# Substitutions in a minibinder against a bacterial CENP-V/GFA domain-containing protein

The target was a bacterial CENP-V/GFA domain-containing protein.

Target sequence: MKHTGSCLCGAVTFEIEGDFDRFFLCHCSRCRKDTGSAHAANLFSSTANLQWLSGEEKVKTFQLPGSRHSKSFCMECGSALPKSLMGGKLLVVPAGCLNTDVDMKPVAHIFMDSKANWDDHLEEVPKFDQLPNQS

Starting minibinder: GGEEEEEENERLEFLLQAAIVAYFMGDDEELKRYFEEMRELLKEMGNEELLRLLERVMEEEDDDAFAHLIFAMFYYLRNHHHHQ

A model of the two together, with the target as the first chain:
């Protein structure tokens, strides 16, 4: 399977060849701070290969001191980007940076007891295909 | 039978997810707890291959060993979720 993706500004582009093994939605506090959102949405692969197509020099990695938590991102726009961990043995891909569809569904929400209070009952919030009240 | 095995595989998957997150958060206490739970579960399941890999990770505290365990568990779970 082949996937393509990019950062928000388009300066970094990449290709992923192979299959994803798991798709996790993590609601822990570090994941919320890392993303600025309700949860992190990461795809994991022990076999897929990442290739940067353009802008690799603009990829930065922040390593949280005293931990194994890291964040790879575009230094121009801040968008989260894939990271290769454990000496290249584990590929972690933020699902939102992919331009191609992902056939895999998330297998679980984890650390829900750490979720943000506003994350409760999101399915009950009104839904609009576009902006509300466009006349 | 099939119901008990499916419950065990689901629990194993949740423990693996939790361990991966704890590992990256640097929460070594929680990571050790998840490893102990996984060890107990793998003994109950009789999965000697995964149990041996896990015990190696617990003894060596080695990133390469953990990466190998993650790969082996992803492979196991991928092949046993669809054997119905």
């Amino acid at each position: 399977m082949k996937h393509t993706g990019s950062c928000l500004c388009g300066a970094v582009t990449f290709e992923i060849e192979g299959d994803f093994d798991r798709f996790f939605l993590c609601h822990c506090s570090r994941c919320r701070k890392d993303t600025g959102s309700a949860h992190a949405a990461n795809l994991f692969s022990s076999t897929a290969n990442l290739q940067w197509l353009s802008g690799e020099e603009k990829v930065k990695t922040f390593q949280l001191p005293g931990s194994r938590h890291s964040k790879s991102f575009c230094m121009e726009c801040g968008s989260a980007l894939p990271k290769s961990l454990m000496g290249g043995k584990l590929l972690v891909v933020p699902a939102g940076c992919l331009n191609t569809d992902v056939d895999m569904k998330p297998v679980a929400h984890i650390f829900m007891d750490s979720k943000a209070n506003w994350d409760d009952h999101l399915e009950e919030v009104p839904k609009f295909d576009q902006l509300p009240n466009q006349s | 039978g099939g119901e008990e095995e499916e419950e065990e595989n689901e629990r194993l998957e949740f423990l693996l997810q939790a361990a991966i997150v704890a590992y990256f958060m640097g929460d070594d206490e929680e990571l050790k707890r998840y490893f102990e739970e996984m060890r107990e579960l793998l003994k109950e399941m009789g999965n000697e291959e995964l149990l041996r890999l896990l015990e190696r990770v617990m003894e060596e505290e080695d990133d390469d060993a953990f990466a190998h365990l993650i790969f082996a568990m992803f492979y196991y779970l991928r092949n046993h979720h669809h054997h119905q």

All structures and outcomes here came from computational prediction, and no affinity was measured.

## Step 1

Changing binder methionine 25 to glutamate and glycine 26 to aspartate was predicted to strengthen binding greatly. Met25, ending helix 1, had rested against target Cys28 and Arg30. Glu25 kept those contacts, adding a salt bridge to Arg30 and a hydrogen bond to target His69.

In the adjoining loop, Gly26 had only grazed the target, whereas Asp26 paired with Arg30 and hydrogen-bonded to target Ser67 and the Arg68 backbone. Acidic side chains probably suited this arginine-rich patch, though their separate contributions were unresolved. Both substitutions were carried forward.

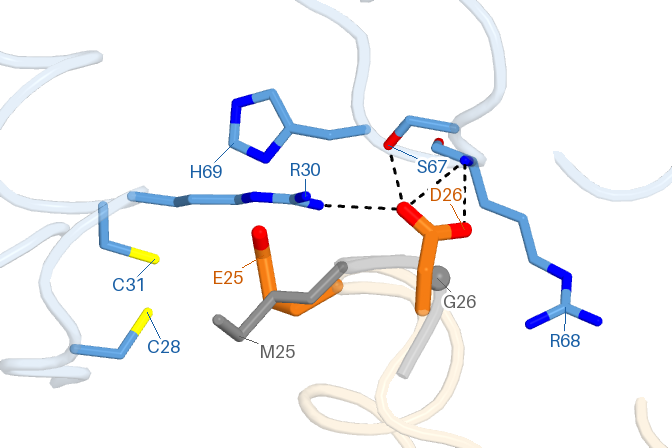
Binder methionine 25 to glutamate and glycine 26 to aspartate near target Arg30, Ser67, Arg68 and His69, with old side chains gray, new ones orange and target residues blue. The close-ups each come from a single predicted structure, whose polar contacts are dashed; the text goes by what most predictions agree on, which may be fewer bonds.

## Step 2

With binder phenylalanine 24 changed to leucine, the design ranked worse than the best design so far. The ring had lain against target Arg68, Leu85, Met86 and Leu90. Leucine kept the backbone hydrogen bond to target His69 but packed against only Leu85, suggesting that it filled this largely hydrophobic site poorly. Binder Phe24 stayed.

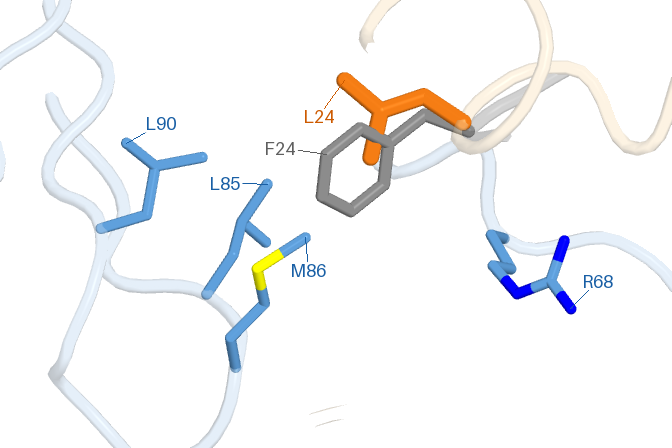
Binder phenylalanine 24 to leucine beside target Arg68, Leu85, Met86 and Leu90.

## Step 3

Binder alanine 18 to leucine, together with phenylalanine 24 to tyrosine, left the design far less likely to bind, by the model. No reliable bound arrangement emerged, and both were dropped. Ala18, on helix 1, had only brushed target Phe111. Leucine may have crowded that spot, or the tyrosine hydroxyl may have fitted badly near target Leu85 and Leu90.

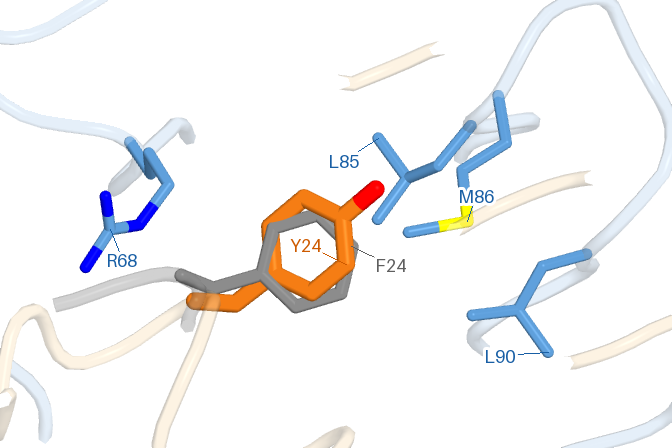
Binder phenylalanine 24 to tyrosine with target Arg68, Leu85, Met86 and Leu90.

## Step 4

A variant with binder tyrosine 23 to threonine and phenylalanine 24 to serine underperformed badly in silico. The model could not place it confidently on the target. Both original rings had packed against target Arg68 and Met86, and small polar replacements presumably gave up much of that surface. Neither was kept, and the loss could not be assigned to one alone.

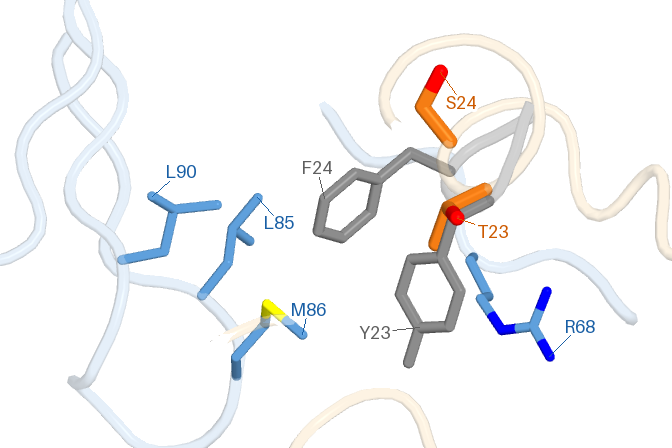
Binder tyrosine 23 to threonine and phenylalanine 24 to serine, overlaid on the earlier design's pose near target Arg68, Leu85, Met86 and Leu90.

## Step 5

Shortening binder glutamate 25 to aspartate left the ranking essentially unchanged. Asp25 retained packing and a backbone hydrogen bond with target Arg30, but lost the salt bridge and the contacts with target Cys28 and His69. Those interactions appeared dispensable, although new packing by binder Ala18 and Ile70 may have compensated. Glu25 was retained.

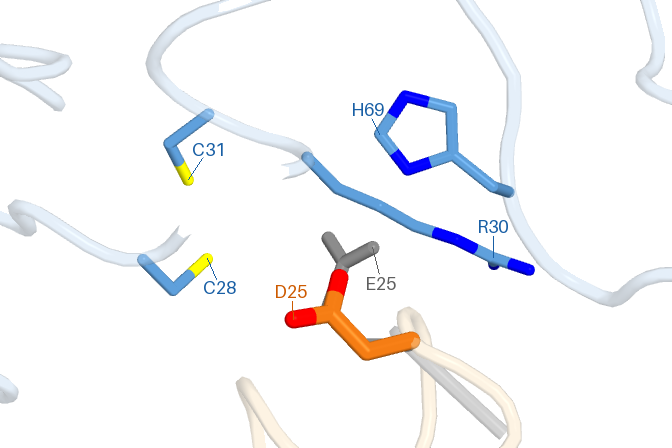
Binder glutamate 25 to aspartate near target Cys28, Arg30 and His69.

## Step 6

Reversing the charge, binder glutamate 25 to lysine, was predicted to weaken binding. Lys25 touched only target Cys28, having lost Arg30 and His69, and binder Phe24 lost its backbone hydrogen bond to His69. Repulsion from Arg30 was a plausible cause. Lysine was not adopted.

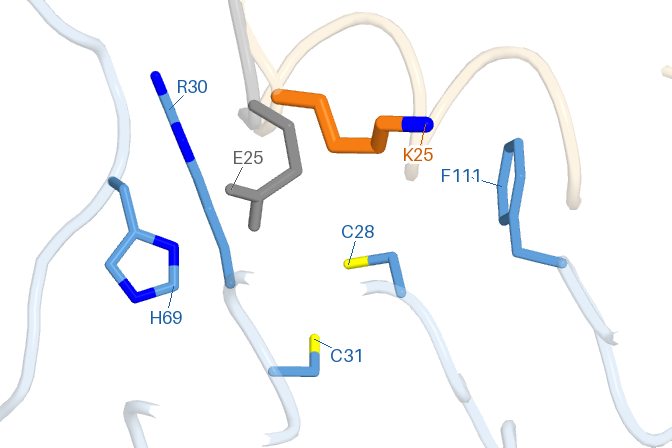
Binder glutamate 25 to lysine near target Cys28, Arg30, His69 and Phe111.

## Step 7

Binder tyrosine 34 to valine and leucine 77 to tryptophan together ranked about level with the best design so far. On helix 2, valine lost the contact Tyr34 had made with target Phe111. On helix 4, tryptophan still packed against target Arg22, without the backbone hydrogen bond Leu77 had made. Both positions seemed tolerant, unless their effects cancelled, and neither substitution was kept.

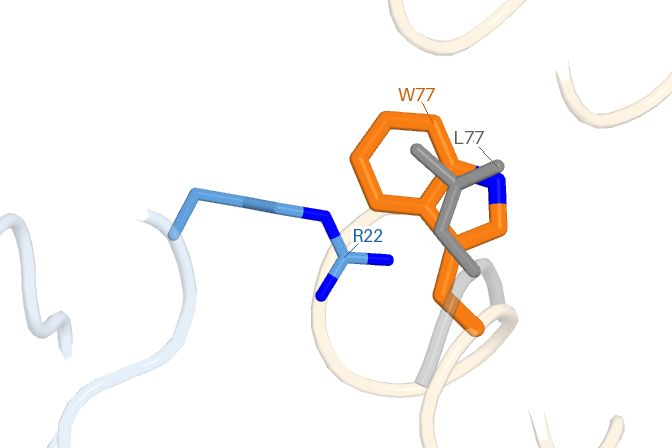
Binder leucine 77 to tryptophan beside target Arg22.

## Step 8

Predicted binding hardly moved with binder glutamate 25 to glutamine and tyrosine 34 to phenylalanine. Gln25 lay against target Cys28 and Phe111 but left Arg30 and His69, while Phe34 made no consistent target contact. Position 25 apparently did not require a negative charge, which hinted, without proving it, that binder Asp26 supplied much of the gain in step 1. The pair was set aside.

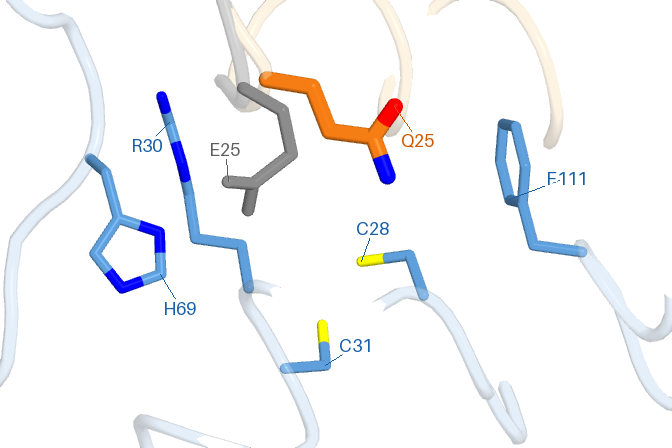
Binder glutamate 25 to glutamine near target Cys28, Arg30, His69 and Phe111.

## Step 9

The design with binder alanine 67 to phenylalanine and leucine 77 to glutamine was expected to be a weaker binder. Ala67, on helix 4, had sat against target Met86 and Lys89, but the ring reached only Met86. Gln77 kept packing against target Arg22 without the backbone hydrogen bond.

Elsewhere, binder Phe24 lost target Leu90, and binder Phe71 lost target Thr47. Bulk at 67 may have shifted the helix, though glutamine could also have contributed. Both were dropped.

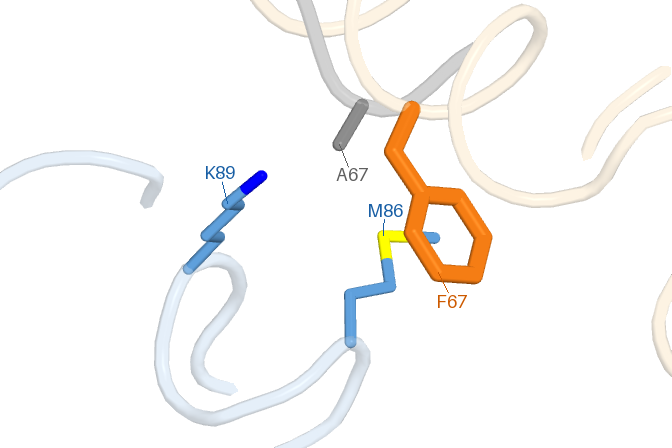
Binder alanine 67 to phenylalanine beside target Met86 and Lys89.

## Step 10

Binder leucine 77 to valine made no appreciable difference in silico. Like tryptophan, valine packed against target Arg22 and lacked the backbone hydrogen bond, suggesting that neither this bond nor side-chain size mattered much here. Leu77 remained.

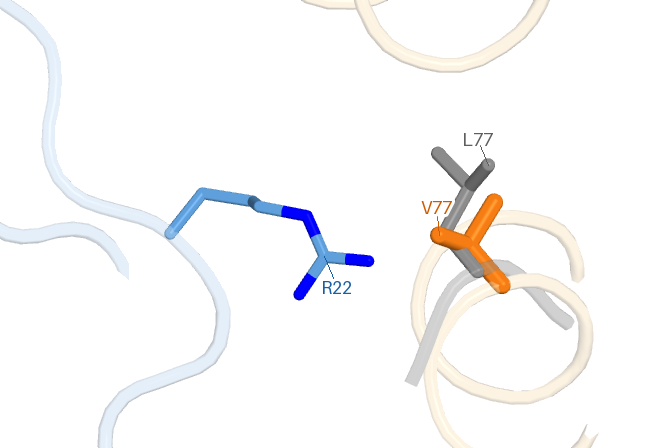
Binder leucine 77 to valine beside target Arg22.

## Step 11

Combining binder phenylalanine 24 to tyrosine with glutamate 25 to methionine ranked far worse, and no dependable complex was predicted. Methionine removed the charge that had paired with target Arg30, but it had been compatible with a bound pose in the starting design. Tyr24, shared with step 3, was therefore the likelier cause, although it was never tested alone. Neither was carried forward.

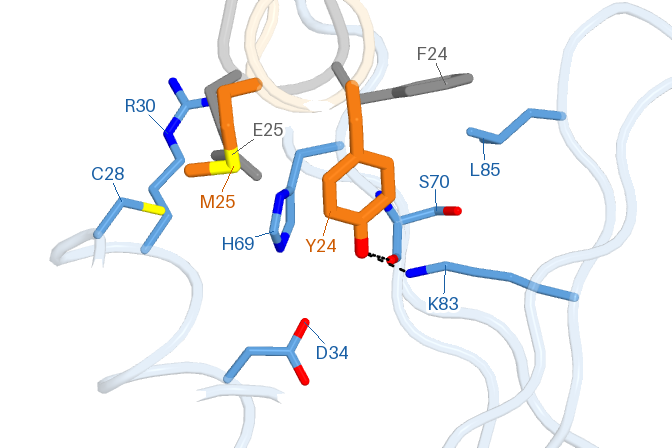
Binder phenylalanine 24 to tyrosine and glutamate 25 to methionine near target Arg30, His69, Lys83 and Leu85.

## Step 12

Changing binder isoleucine 70 to lysine made binding much less likely, by the model. Ile70 had packed from helix 4 against target Met86, whereas the variant found no convincing pose. A positive charge probably suited neither the hydrophobic surface of target Met86 and Leu90 nor the nearby Lys89. Isoleucine stayed.

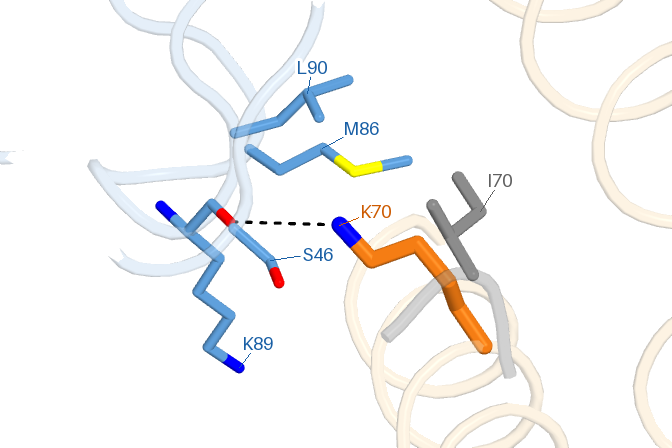
Binder isoleucine 70 to lysine near target Ser46, Met86, Lys89 and Leu90.

## Step 13

With binder glutamine 17 changed to leucine, the design outperformed the best design so far in silico. Gln17, on helix 1, had touched the target's Phe24. Leucine kept that contact and added target Arg22, while binder Val21 also came against the target's Phe24. A nonpolar side chain likely matched this ring and the arginine's aliphatic stem better than an amide did. Leu17 was carried forward.

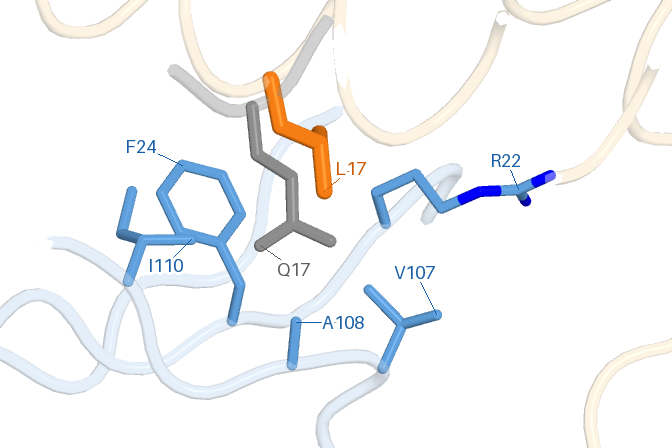
Binder glutamine 17 to leucine near target Arg22, Phe24, Val107, Ala108 and Ile110.

## Step 14

Binder phenylalanine 74 to threonine was predicted to weaken binding. From helix 4, the ring had spanned Asp21, Arg22 and Phe44 on the target's strands. Threonine reached only Asp21, so the loss of broad packing probably explained the decline. Phe74 was retained.

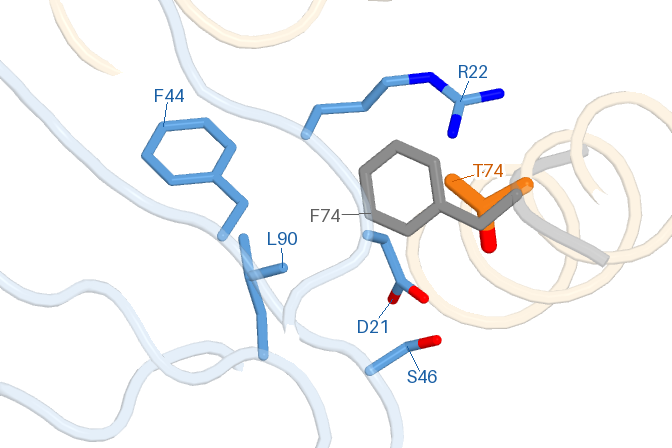
Binder phenylalanine 74 to threonine near target Asp21, Arg22 and Phe44.

## Step 15

The pairing of binder alanine 67 to isoleucine and leucine 77 to glutamate ranked far worse. Ile67 still touched target Met86 and Lys89, and Glu77 even formed a salt bridge with target Arg22, which Leu77 had by then only skimmed.

As in step 9, however, binder Phe24 and Phe71 lost target Leu90 and Thr47, respectively. That repetition suggested crowding at 67, but both variants also made position 77 polar, leaving the cause uncertain. Both substitutions were discarded.

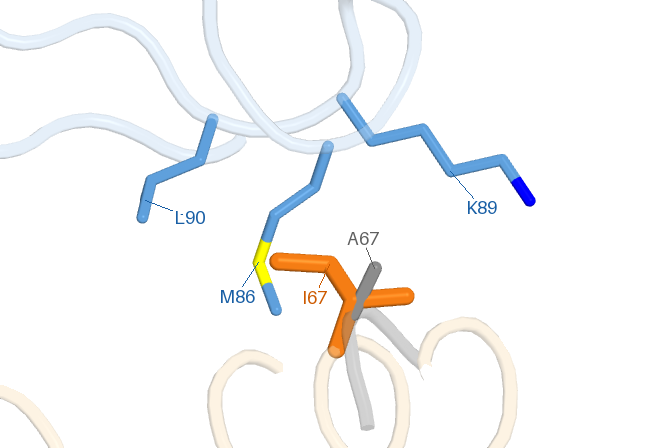
Binder alanine 67 to isoleucine near target Met86, Lys89 and Leu90.

## Step 16

Replacing binder phenylalanine 74, this time with isoleucine, gave a design expected to be a much weaker binder. Ile74 touched target Asp21, Phe44 and Ser46 but missed Arg22. Binder Phe14 also lost target Ala108, and binder Asp64 lost its salt bridge to target Lys89.

Hydrophobicity alone seemed insufficient to replace the flat ring, though the local contacts did not explain why isoleucine fared worse than threonine. Phe74 again stayed.

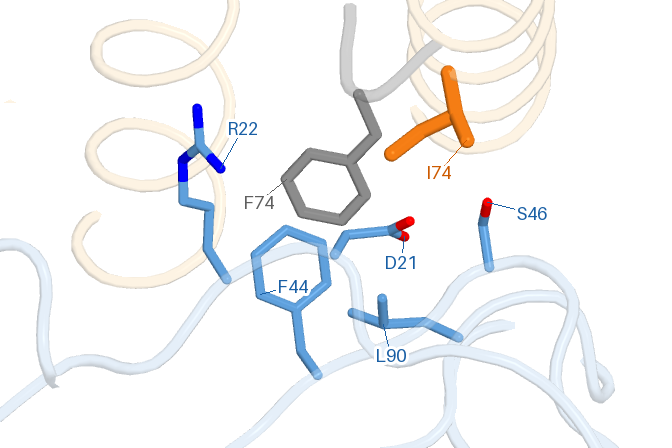
Binder phenylalanine 74 to isoleucine near target Asp21, Arg22, Phe44 and Ser46.

## Step 17

Lengthening binder aspartate 63 to glutamate was predicted to strengthen binding. Asp63, on helix 4, had scarcely reached target Met86, whereas Glu63 packed against it. Since the charge was unchanged, the extra reach was the likely benefit. Glu63 was kept.

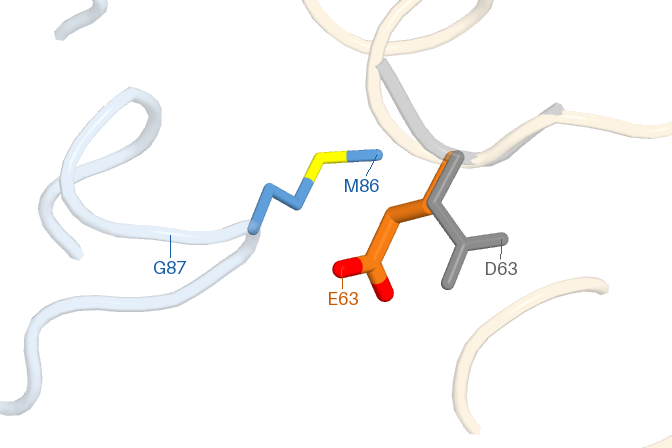
Binder aspartate 63 to glutamate beside target Met86 and Gly87.

## The final design

The best design overall carried Leu17, Glu25, Asp26 and Glu63. It ranked far better than the starting design, with a confidently predicted interface.

Final sequence: GGEEEEEENERLEFLLLAAIVAYFEDDDEELKRYFEEMRELLKEMGNEELLRLLERVMEEEDEDAFAHLIFAMFYYLRNHHHHQ

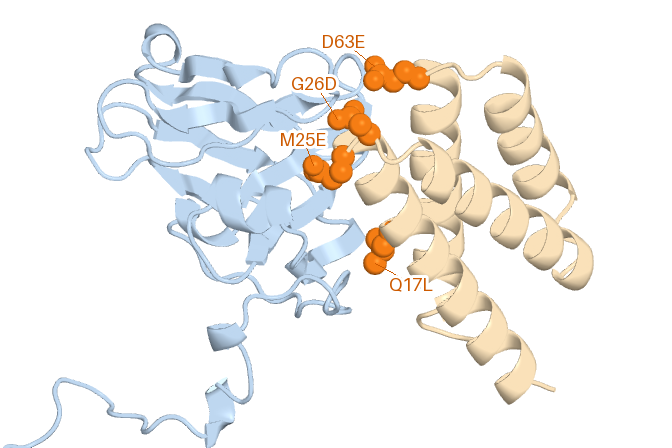
The final complex, with the target pale blue, the binder pale orange and side chains that differ from the start as orange spheres.

## What the predictions favored

The predictions favored nonpolar packing from helices 1 and 4. Binder position 24 did best with phenylalanine against target Arg68, Leu85, Met86 and Leu90, and position 74 with phenylalanine across target Asp21, Arg22 and Phe44. Leucine suited position 17 beside the target's Phe24. Around target Met86, the preferred binder residues were isoleucine at 70, a small alanine at 67 and the longer glutamate at 63.

Near target Arg30 and Arg68, the model favored the acidic binder pair Glu25 and Asp26, although position 25 also accepted aspartate and apparently glutamine. Binder position 34 seemed permissive, and 77 tolerated nonpolar side chains of different sizes.

The predictions argued against lysine at binder positions 25 or 70 and against removing the rings at 24 or 74. Tyrosine at 24, a small polar pair at 23 and 24, and bulk at 67 combined with a polar residue at 77 also looked best avoided, though that evidence came only from paired substitutions.